The surface that this antibody Fv covers is a largely nonpolar patch, formed by helices and adjoining loops, on an HTH luxR-type domain-containing protein from Legionellales. Aromatic and aliphatic side chains lie there among small polar residues and exposed backbone.

Target sequence: MTIDHVDNQIIKMIVNGCHVNDIAEDTNKSKRYILYRLSDLKTSFNCKTTPQLIYMLATSGLIK

Starting Fv: VH: EVQLVQSGAEVKKPGASVKVSCKASGYTLPSDSLHWVRQAPGQGLEWIGGIIPSLDLIKYRQKFQGRVTMTADTSTSTVYMELSSLRSEDTAVYYCARLQYVYIGGQLKNLMGVWGQGTLVTVSS VL: DVQVTQSPSSLSASVGDRVTITCRSSQSLLPSNGINLLSWYLHKPGKAPQLLIYEASNLHSGVPDRFSGSGSGTDFTLTISSLQPEDFATYYCMQLFDSPFTFGQGTKVEIK

Backbone model:
Amino acid sequence: MTIDHVDNQIIKMIVNGCHVNDIAEDTNKSKRYILYRLSDLKTSFNCKTTPQLIYMLATSGLIK
Amino acid sequence: EVQLVQSGAEVKKPGASVKVSCKASGYTLPSDSLHWVRQAPGQGLEWIGGIIPSLDLIKYRQKFQGRVTMTADTSTSTVYMELSSLRSEDTAVYYCARLQYVYIGGQLKNLMGVWGQGTLVTVSS
Amino acid sequence: DVQVTQSPSSLSASVGDRVTITCRSSQSLLPSNGINLLSWYLHKPGKAPQLLIYEASNLHSGVPDRFSGSGSGTDFTLTISSLQPEDFATYYCMQLFDSPFTFGQGTKVEIK
Repeated sequence: MTIDHVDNQIIKMIVNGCHVNDIAEDTNKSKRYILYRLSDLKTSFNCKTTPQLIYMLATSGLIK
Repeated sequence: EVQLVQSGAEVKKPGASVKVSCKASGYTLPSDSLHWVRQAPGQGLEWIGGIIPSLDLIKYRQKFQGRVTMTADTSTSTVYMELSSLRSEDTAVYYCARLQYVYIGGQLKNLMGVWGQGTLVTVSS
Repeated sequence: DVQVTQSPSSLSASVGDRVTITCRSSQSLLPSNGINLLSWYLHKPGKAPQLLIYEASNLHSGVPDRFSGSGSGTDFTLTISSLQPEDFATYYCMQLFDSPFTFGQGTKVEIK
């Protein structure tokens, strides 16, 4: 999976508890696009839910 | 089952740099992160930093910020740690370790159970 | 930074003894999701650290059941119910709650 600068912003915001609507507004992308990228990330990380993805990213110790 | 195989021992002079490799063999998940930990003679274990290779997300312990660089080559499943401006107190065994996630009883658990064999770096004049 | 402190720093024991090592964290390792992010390791010279216990109380695959972990929040205990000759080593707790990840100073267990 190829991660771009928008994906990095999605990761930062979701780990900090932002709603998809806020992420869409901040990145200047549609809500549908944000949900699509989150779905791709969950598939790549072999997890089913956004809270599981957040848990993995947050507990890695590597997100600012 | 995953194994981490590190590069061999290094002897360096003060002021030099060292680059240690850590190659994963077997299956790894994109969510896994690789962390570096060292142990100086007579000392405990010290975390240096880590990387999620699939995202190129990196964090260093502040004490090493500016002297350490971690990189990944996903085509060879290898992570590198380079430590520059070496001092005698950098003499240590350097380990890479894999942080992984397992699903138990409906809950996602994290654990750091797979470690490389260690790389002795000796800094002497 | 989260600091973890082990007690004792060293001990001598005989085969068959019950050994208890404690680890105290400078802040709670129990986030709102209820998971204590503390691990216990066995380390022998010339070998990689070996994971014994993860998330405070979970026995790692292949580790003998004489090892157990307990505790929550700030206070954690590793117990070896009946010490074996292969158990002399240095033991470390490690917190994975917050970066930087930190280890206790170690507990050296020596066989009398």

Binder residues carry the prefix H: or L: for the heavy or light chain, and target residues have none. Numbering is sequential along each chain and follows no antibody scheme. All structures and changes in binding are computed, and none has been checked by experiment. Each variant is made from, and compared with, the baseline, the best design up to that point.

## Variant 1: H:L55D

H:L55D is predicted to weaken binding greatly. In CDR-H2, H:Leu55 rests against Ile3, Ile11 and Phe45, a wholly hydrophobic group. The aspartate variant cannot be placed reliably on the target, but a likely cause is the cost of stripping water from a carboxylate that these side chains cannot pair with.

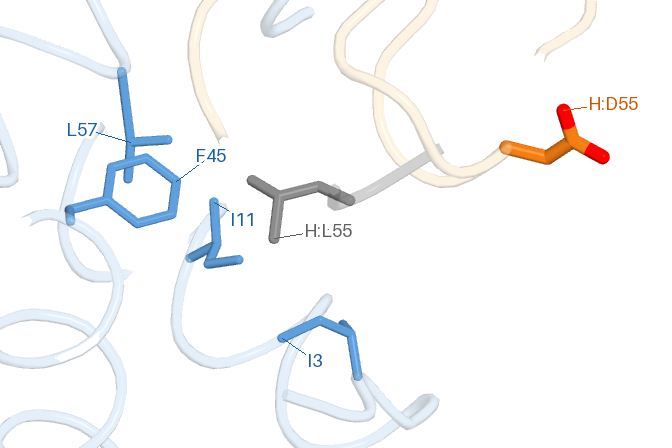
H:L55D overlaid on the baseline pose, with the old side chain gray, the new one orange, and target residues including Ile3, Ile11 and Phe45 blue. Throughout, dashed lines are the polar contacts of just the one model drawn; the text counts only contacts that most of the models share.

## Variant 2: H:I52Y/H:S54W

With H:I52Y/H:S54W, predicted affinity is much lower. In the baseline, H:Ile52 lies against Leu62, while H:Ser54 only grazes Met1, Ile3 and Phe45. Two aromatic rings may overcrowd this stretch of CDR-H2, although the variant's pose is uncertain and neither swap can be blamed alone.

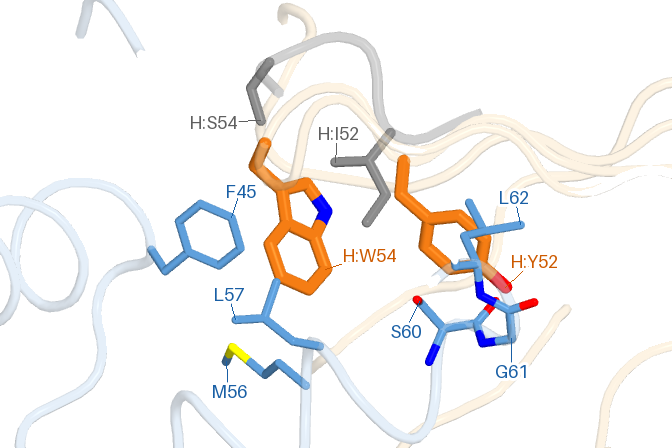
H:I52Y/H:S54W overlaid on the baseline pose, near Phe45, Met56 and Leu62.

## Variant 3: H:Y103H

H:Y103H leaves predicted affinity essentially unchanged. H:Tyr103 in CDR-H3 makes only glancing contact with Gln52, whereas histidine hydrogen-bonds to the backbone of Asn46. H:Leu108 also gains contact with Gln52, and L:Phe101 with Ser60. These additions bring no clear benefit, and the baseline stands.

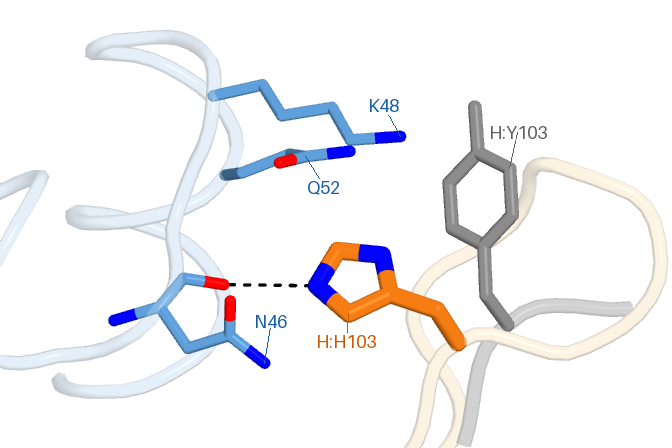
H:Y103H beside Asn46, Lys48 and Gln52.

## Variant 4: H:N110Y

The swap H:N110Y is computed to be unfavorable. H:Asn110 in CDR-H3 sits just within reach of Tyr55 and Thr59. A rigid phenol ring may fit that space less well than an amide, but without a dependable pose this remains conjecture.

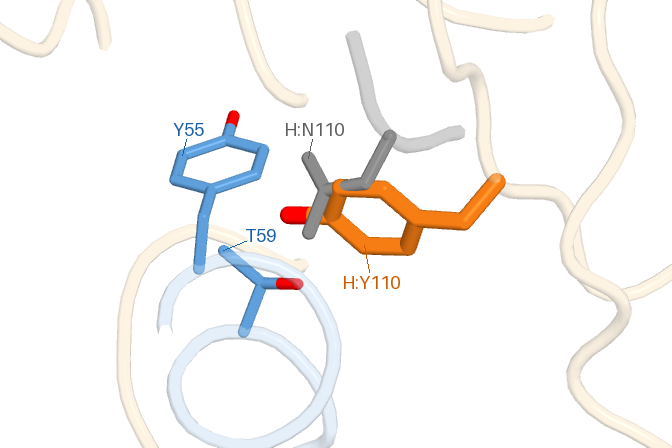
H:N110Y beside Tyr55 and Thr59.

## Variant 5: H:G50K/H:N110P

Together, H:G50K/H:N110P are predicted to impair binding severely. H:Gly50 lightly touches Leu62, as H:Asn110 does Tyr55 and Thr59, and the variant has no trustworthy pose. Lysine could force bulk and charge against a nonpolar residue, while proline could distort CDR-H3. Their effects cannot be separated.

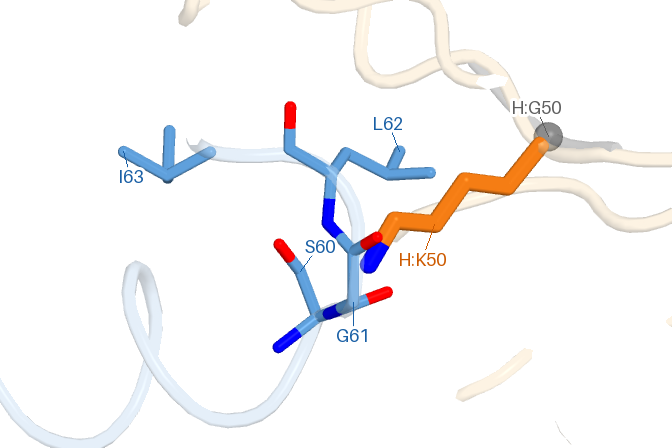
H:G50K overlaid on the baseline pose, near Ser60, Gly61, Leu62 and Ile63.

## Variant 6: H:S33Y/H:L55M

Predicted affinity is far lower for H:S33Y/H:L55M. H:Ser33 in CDR-H1 skims Ser60 and Leu62, where tyrosine may lack room. Methionine keeps H:55 hydrophobic but gives up the branched shape that meets Ile3, Ile11 and Phe45. The complex is too uncertain to show which change matters.

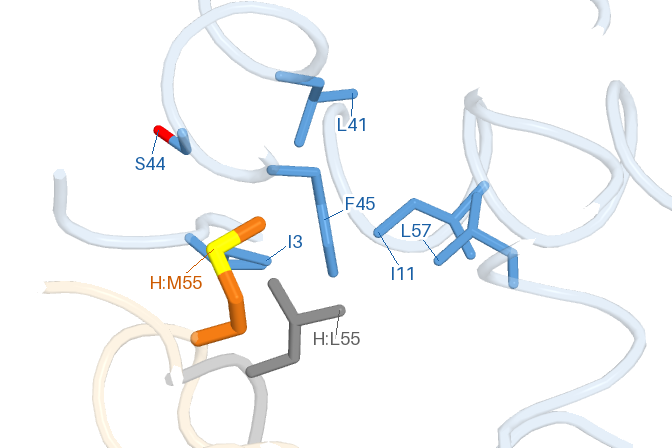
H:L55M with target residues including Ile3, Ile11 and Phe45.

## Variant 7: H:I52L/L:P31L

H:I52L/L:P31L is predicted to strengthen binding, and both swaps enter the baseline. L:Pro31 in CDR-L1 has no consistent partner, but leucine reaches Tyr55, offering aliphatic surface to its ring. H:Leu52 touches Leu62 more lightly than isoleucine does. Meanwhile H:Ser54 replaces H:Ser31 against Phe45, and H:Tyr103 and H:Leu108 settle against Gln52. Both the new light-chain contact and the heavy-chain rearrangement may contribute.

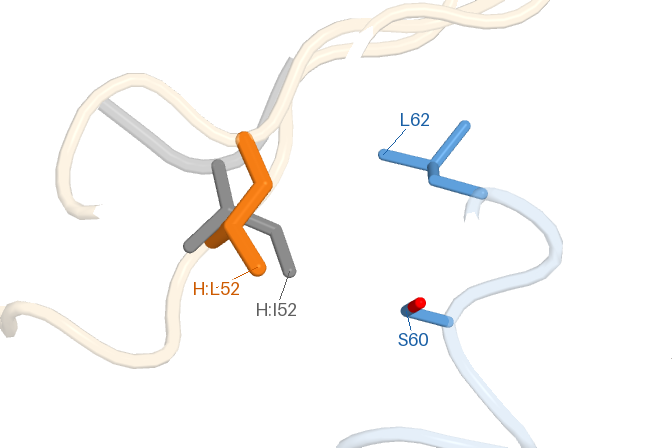
H:I52L beside Ser60 and Leu62.

## Variant 8: L:S99Y

L:S99Y is computed to be strongly unfavorable. L:Ser99 in CDR-L3 nestles against Gly61 and hydrogen-bonds to its backbone. Tyrosine loses both interactions and lies against Thr49 instead. Glycine lets a partner approach the main chain closely, and a large ring probably cannot fit there without displacing the binder.

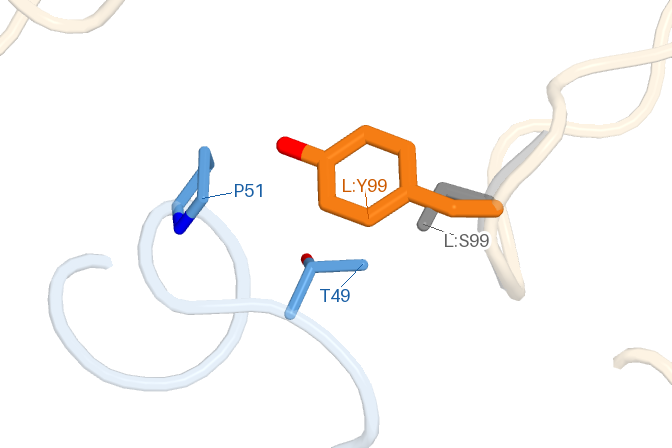
L:S99Y near Thr49 and Pro51, with the baseline binder overlaid on the variant's pose.

## Variant 9: L:S99T

With L:S99T, predicted affinity is about the same, so serine stays. Threonine preserves both the contact with Gly61 and the backbone hydrogen bond. Elsewhere, H:Leu57 gains Leu62 and L:Phe101 loses Gly61. Either small hydroxyl side chain appears to suit this site.

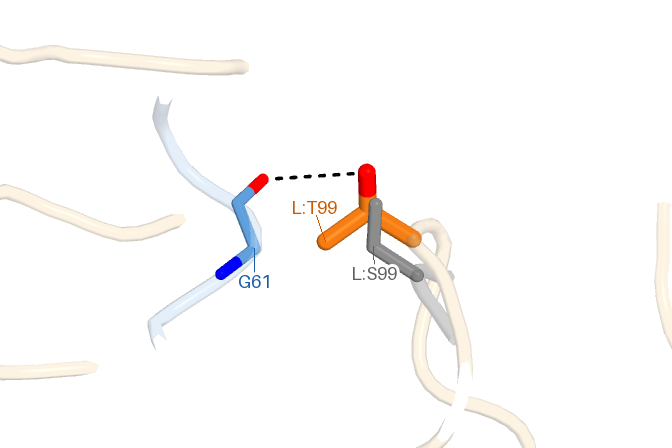
L:S99T beside Gly61.

## Variant 10: H:Y103H/H:N110Q

The pair H:Y103H/H:N110Q is predicted to improve binding and is carried forward. In this baseline, H:Tyr103 hydrogen-bonds to the Asn46 backbone and to Gln52. Histidine keeps the first bond and exchanges Gln52 for contact with Lys48.

H:Asn110 hydrogen-bonds to Thr59, whereas glutamine, one methylene longer, bonds to that residue's backbone and leans on Tyr55. H:Tyr101 also gains a bond to the Thr59 backbone. The neutral result of variant 3 hints that glutamine matters more, but that comparison involves a different baseline.

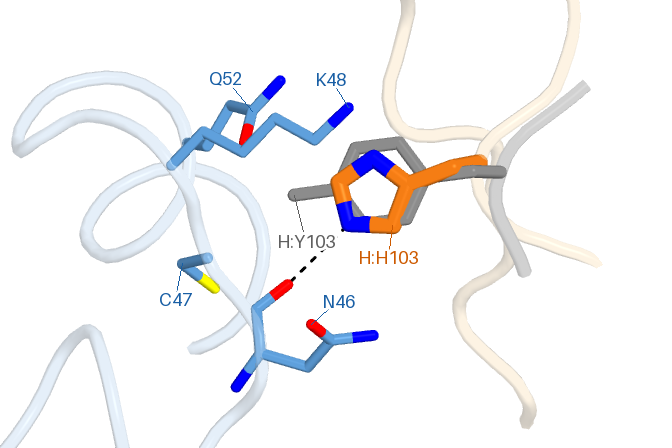
H:Y103H with Asn46, Cys47, Lys48 and Gln52.

## Variant 11: H:L52I

The reversion H:L52I is predicted to weaken binding. Isoleucine restores firmer contact with Leu62, yet H:Ser54 comes away from Phe45. This isolates a preference for leucine at H:52. Isoleucine branches nearer the backbone, which may shift the loop at a cost greater than the direct contact repays.

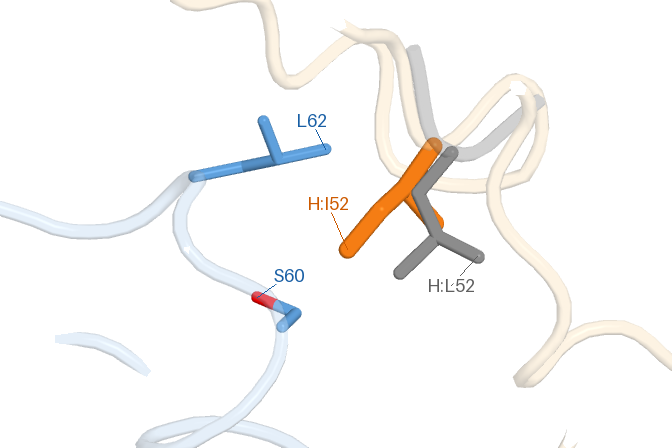
H:L52I beside Ser60 and Leu62.

## Variant 12: H:L52G

For H:L52G, predicted affinity is lower. Glycine, like leucine, scarcely meets Leu62, but its neighbors rearrange. H:Pro53 takes over from H:Ser54 against Phe45, and H:Leu55 loses Ile3 and Ile11. H:Leu52 therefore seems to act mainly by holding CDR-H2 in shape.

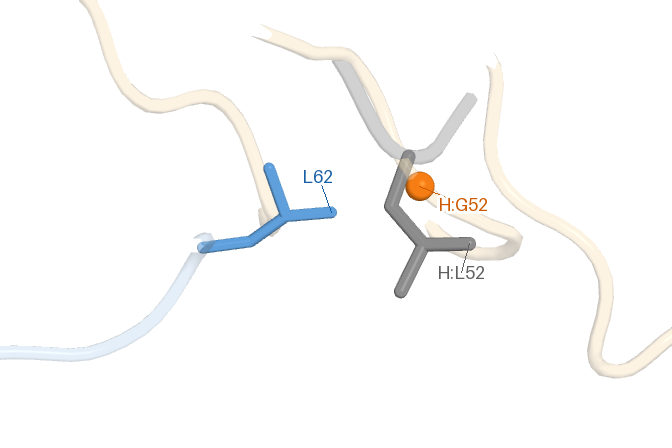
H:L52G beside Leu62.

## Variant 13: H:S33A/H:L57I

H:S33A/H:L57I is computed to be roughly neutral and is not retained. Alanine brushes Leu62 as serine does, while H:Ile57 keeps leucine's contact with Ile63 and adds Leu62. H:His35 gains a hydrogen bond to the Ser60 backbone, and H:Leu52 reaches Phae45. However, H:Pro30 and H:Ser54 lose Phe45, and H:Ser31 loses Met56. The gains and losses plausibly cancel.

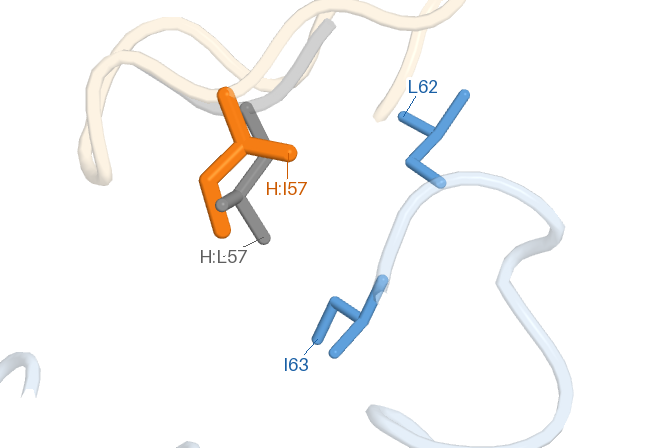
H:L57I beside Leu62 and Ile63.

## Variant 14: H:L57Y

Predicted affinity is higher with H:L57Y, which joins the baseline. Where leucine lies against Ile63 alone, tyrosine also covers Ile11 and Asn8 and hydrogen-bonds to the latter. A nonpolar ring ending in a hydroxyl seems well matched to this site, where two isoleucines adjoin an amide.

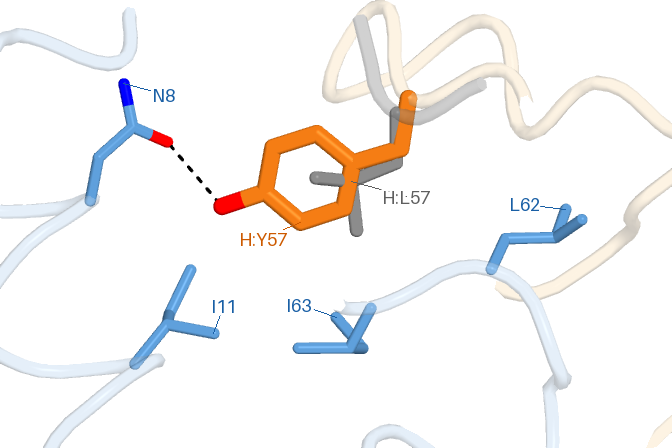
H:L57Y with Asn8, Ile11, Leu62 and Ile63.

## Variant 15: H:Y101A/L:L96W

H:Y101A/L:L96W is predicted to impair binding greatly and is set aside. H:Tyr101 lies against Tyr55 and Met56, hydrogen-bonding to Thr59 and to the backbone of Met56, Thr59 and Ser60. Alanine retains only a faint touch on Met56.

L:Trp96 meets Thr59 more fully than leucine does, and H:Leu108 and H:Gln110 gain contact with Met56. The backbone bond made by H:Gln110 moves from Thr59 to Met56, and H:His103 loses Lys48. Loss of the tyrosine network is a plausible cause, although the tryptophan may share responsibility.

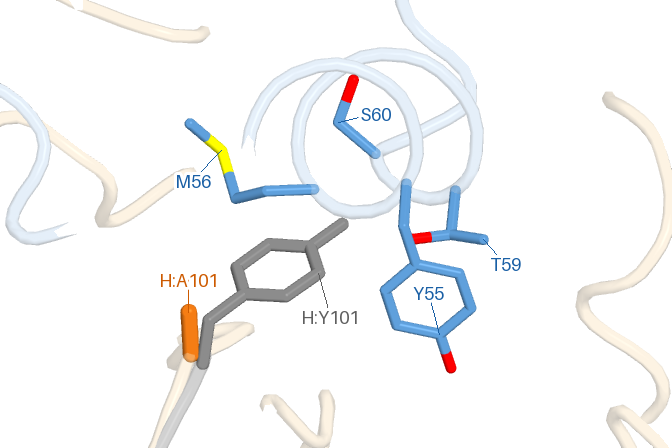
H:Y101A with Tyr55, Met56, Thr59 and Ser60.

## The resulting design

The best design is variant 14, which carries H:I52L/H:L57Y/H:Y103H/H:N110Q/L:P31L. Its predicted affinity is much higher than that of the starting Fv, and its interface is modelled with confidence.

Final Fv: VH: EVQLVQSGAEVKKPGASVKVSCKASGYTLPSDSLHWVRQAPGQGLEWIGGILPSLDYIKYRQKFQGRVTMTADTSTSTVYMELSSLRSEDTAVYYCARLQYVHIGGQLKQLMGVWGQGTLVTVSS VL: DVQVTQSPSSLSASVGDRVTITCRSSQSLLLSNGINLLSWYLHKPGKAPQLLIYEASNLHSGVPDRFSGSGSGTDFTLTISSLQPEDFATYYCMQLFDSPFTFGQGTKVEIK

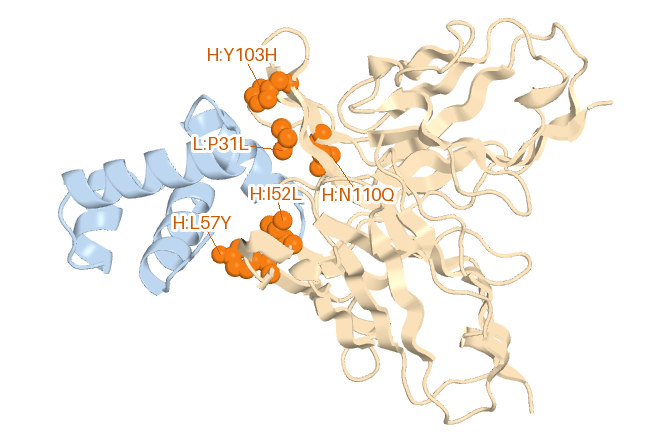
The final complex, with the target pale blue, the binder pale orange, and side chains that differ from the start as orange spheres.

## What the target asks of a binder

Over Ile3, Ile11 and Phase45, the predictions favor a branched hydrophobic residue, H:Leu55. They also favor leucine at H:52, apparently to support the loop, and tyrosine at H:57 to span Ile11, Ile63 and polar Asn8.

From Tyr55 to Gly61, the favored design combines packing with hydrogen bonds to the target backbone. H:Tyr101 is central to this network, accompanied by the longer amide of H:Gln110 and a small hydroxyl residue at L:99. L:Leu31, L:Ile35 and H:Leu108 give Tyr55 aliphatic neighbors, L:Glu55 hydrogen-bonds to it, and H:His103 reaches the loop at Asn46. The gains involving L:31, H:103 and H:110 are seen only in paired swaps.

The predictions argue against aspartate at H:55, isoleucine or glycine at H:52, and tyrosine at L:99 or H:110. Paired swaps add a less certain warning against removing H:Tyr101, placing proline at H:110, or putting bulky residues at H:33, H:50, H:52 or H:54. Added size appears useful where it reaches new surface while leaving the neighboring contacts in place.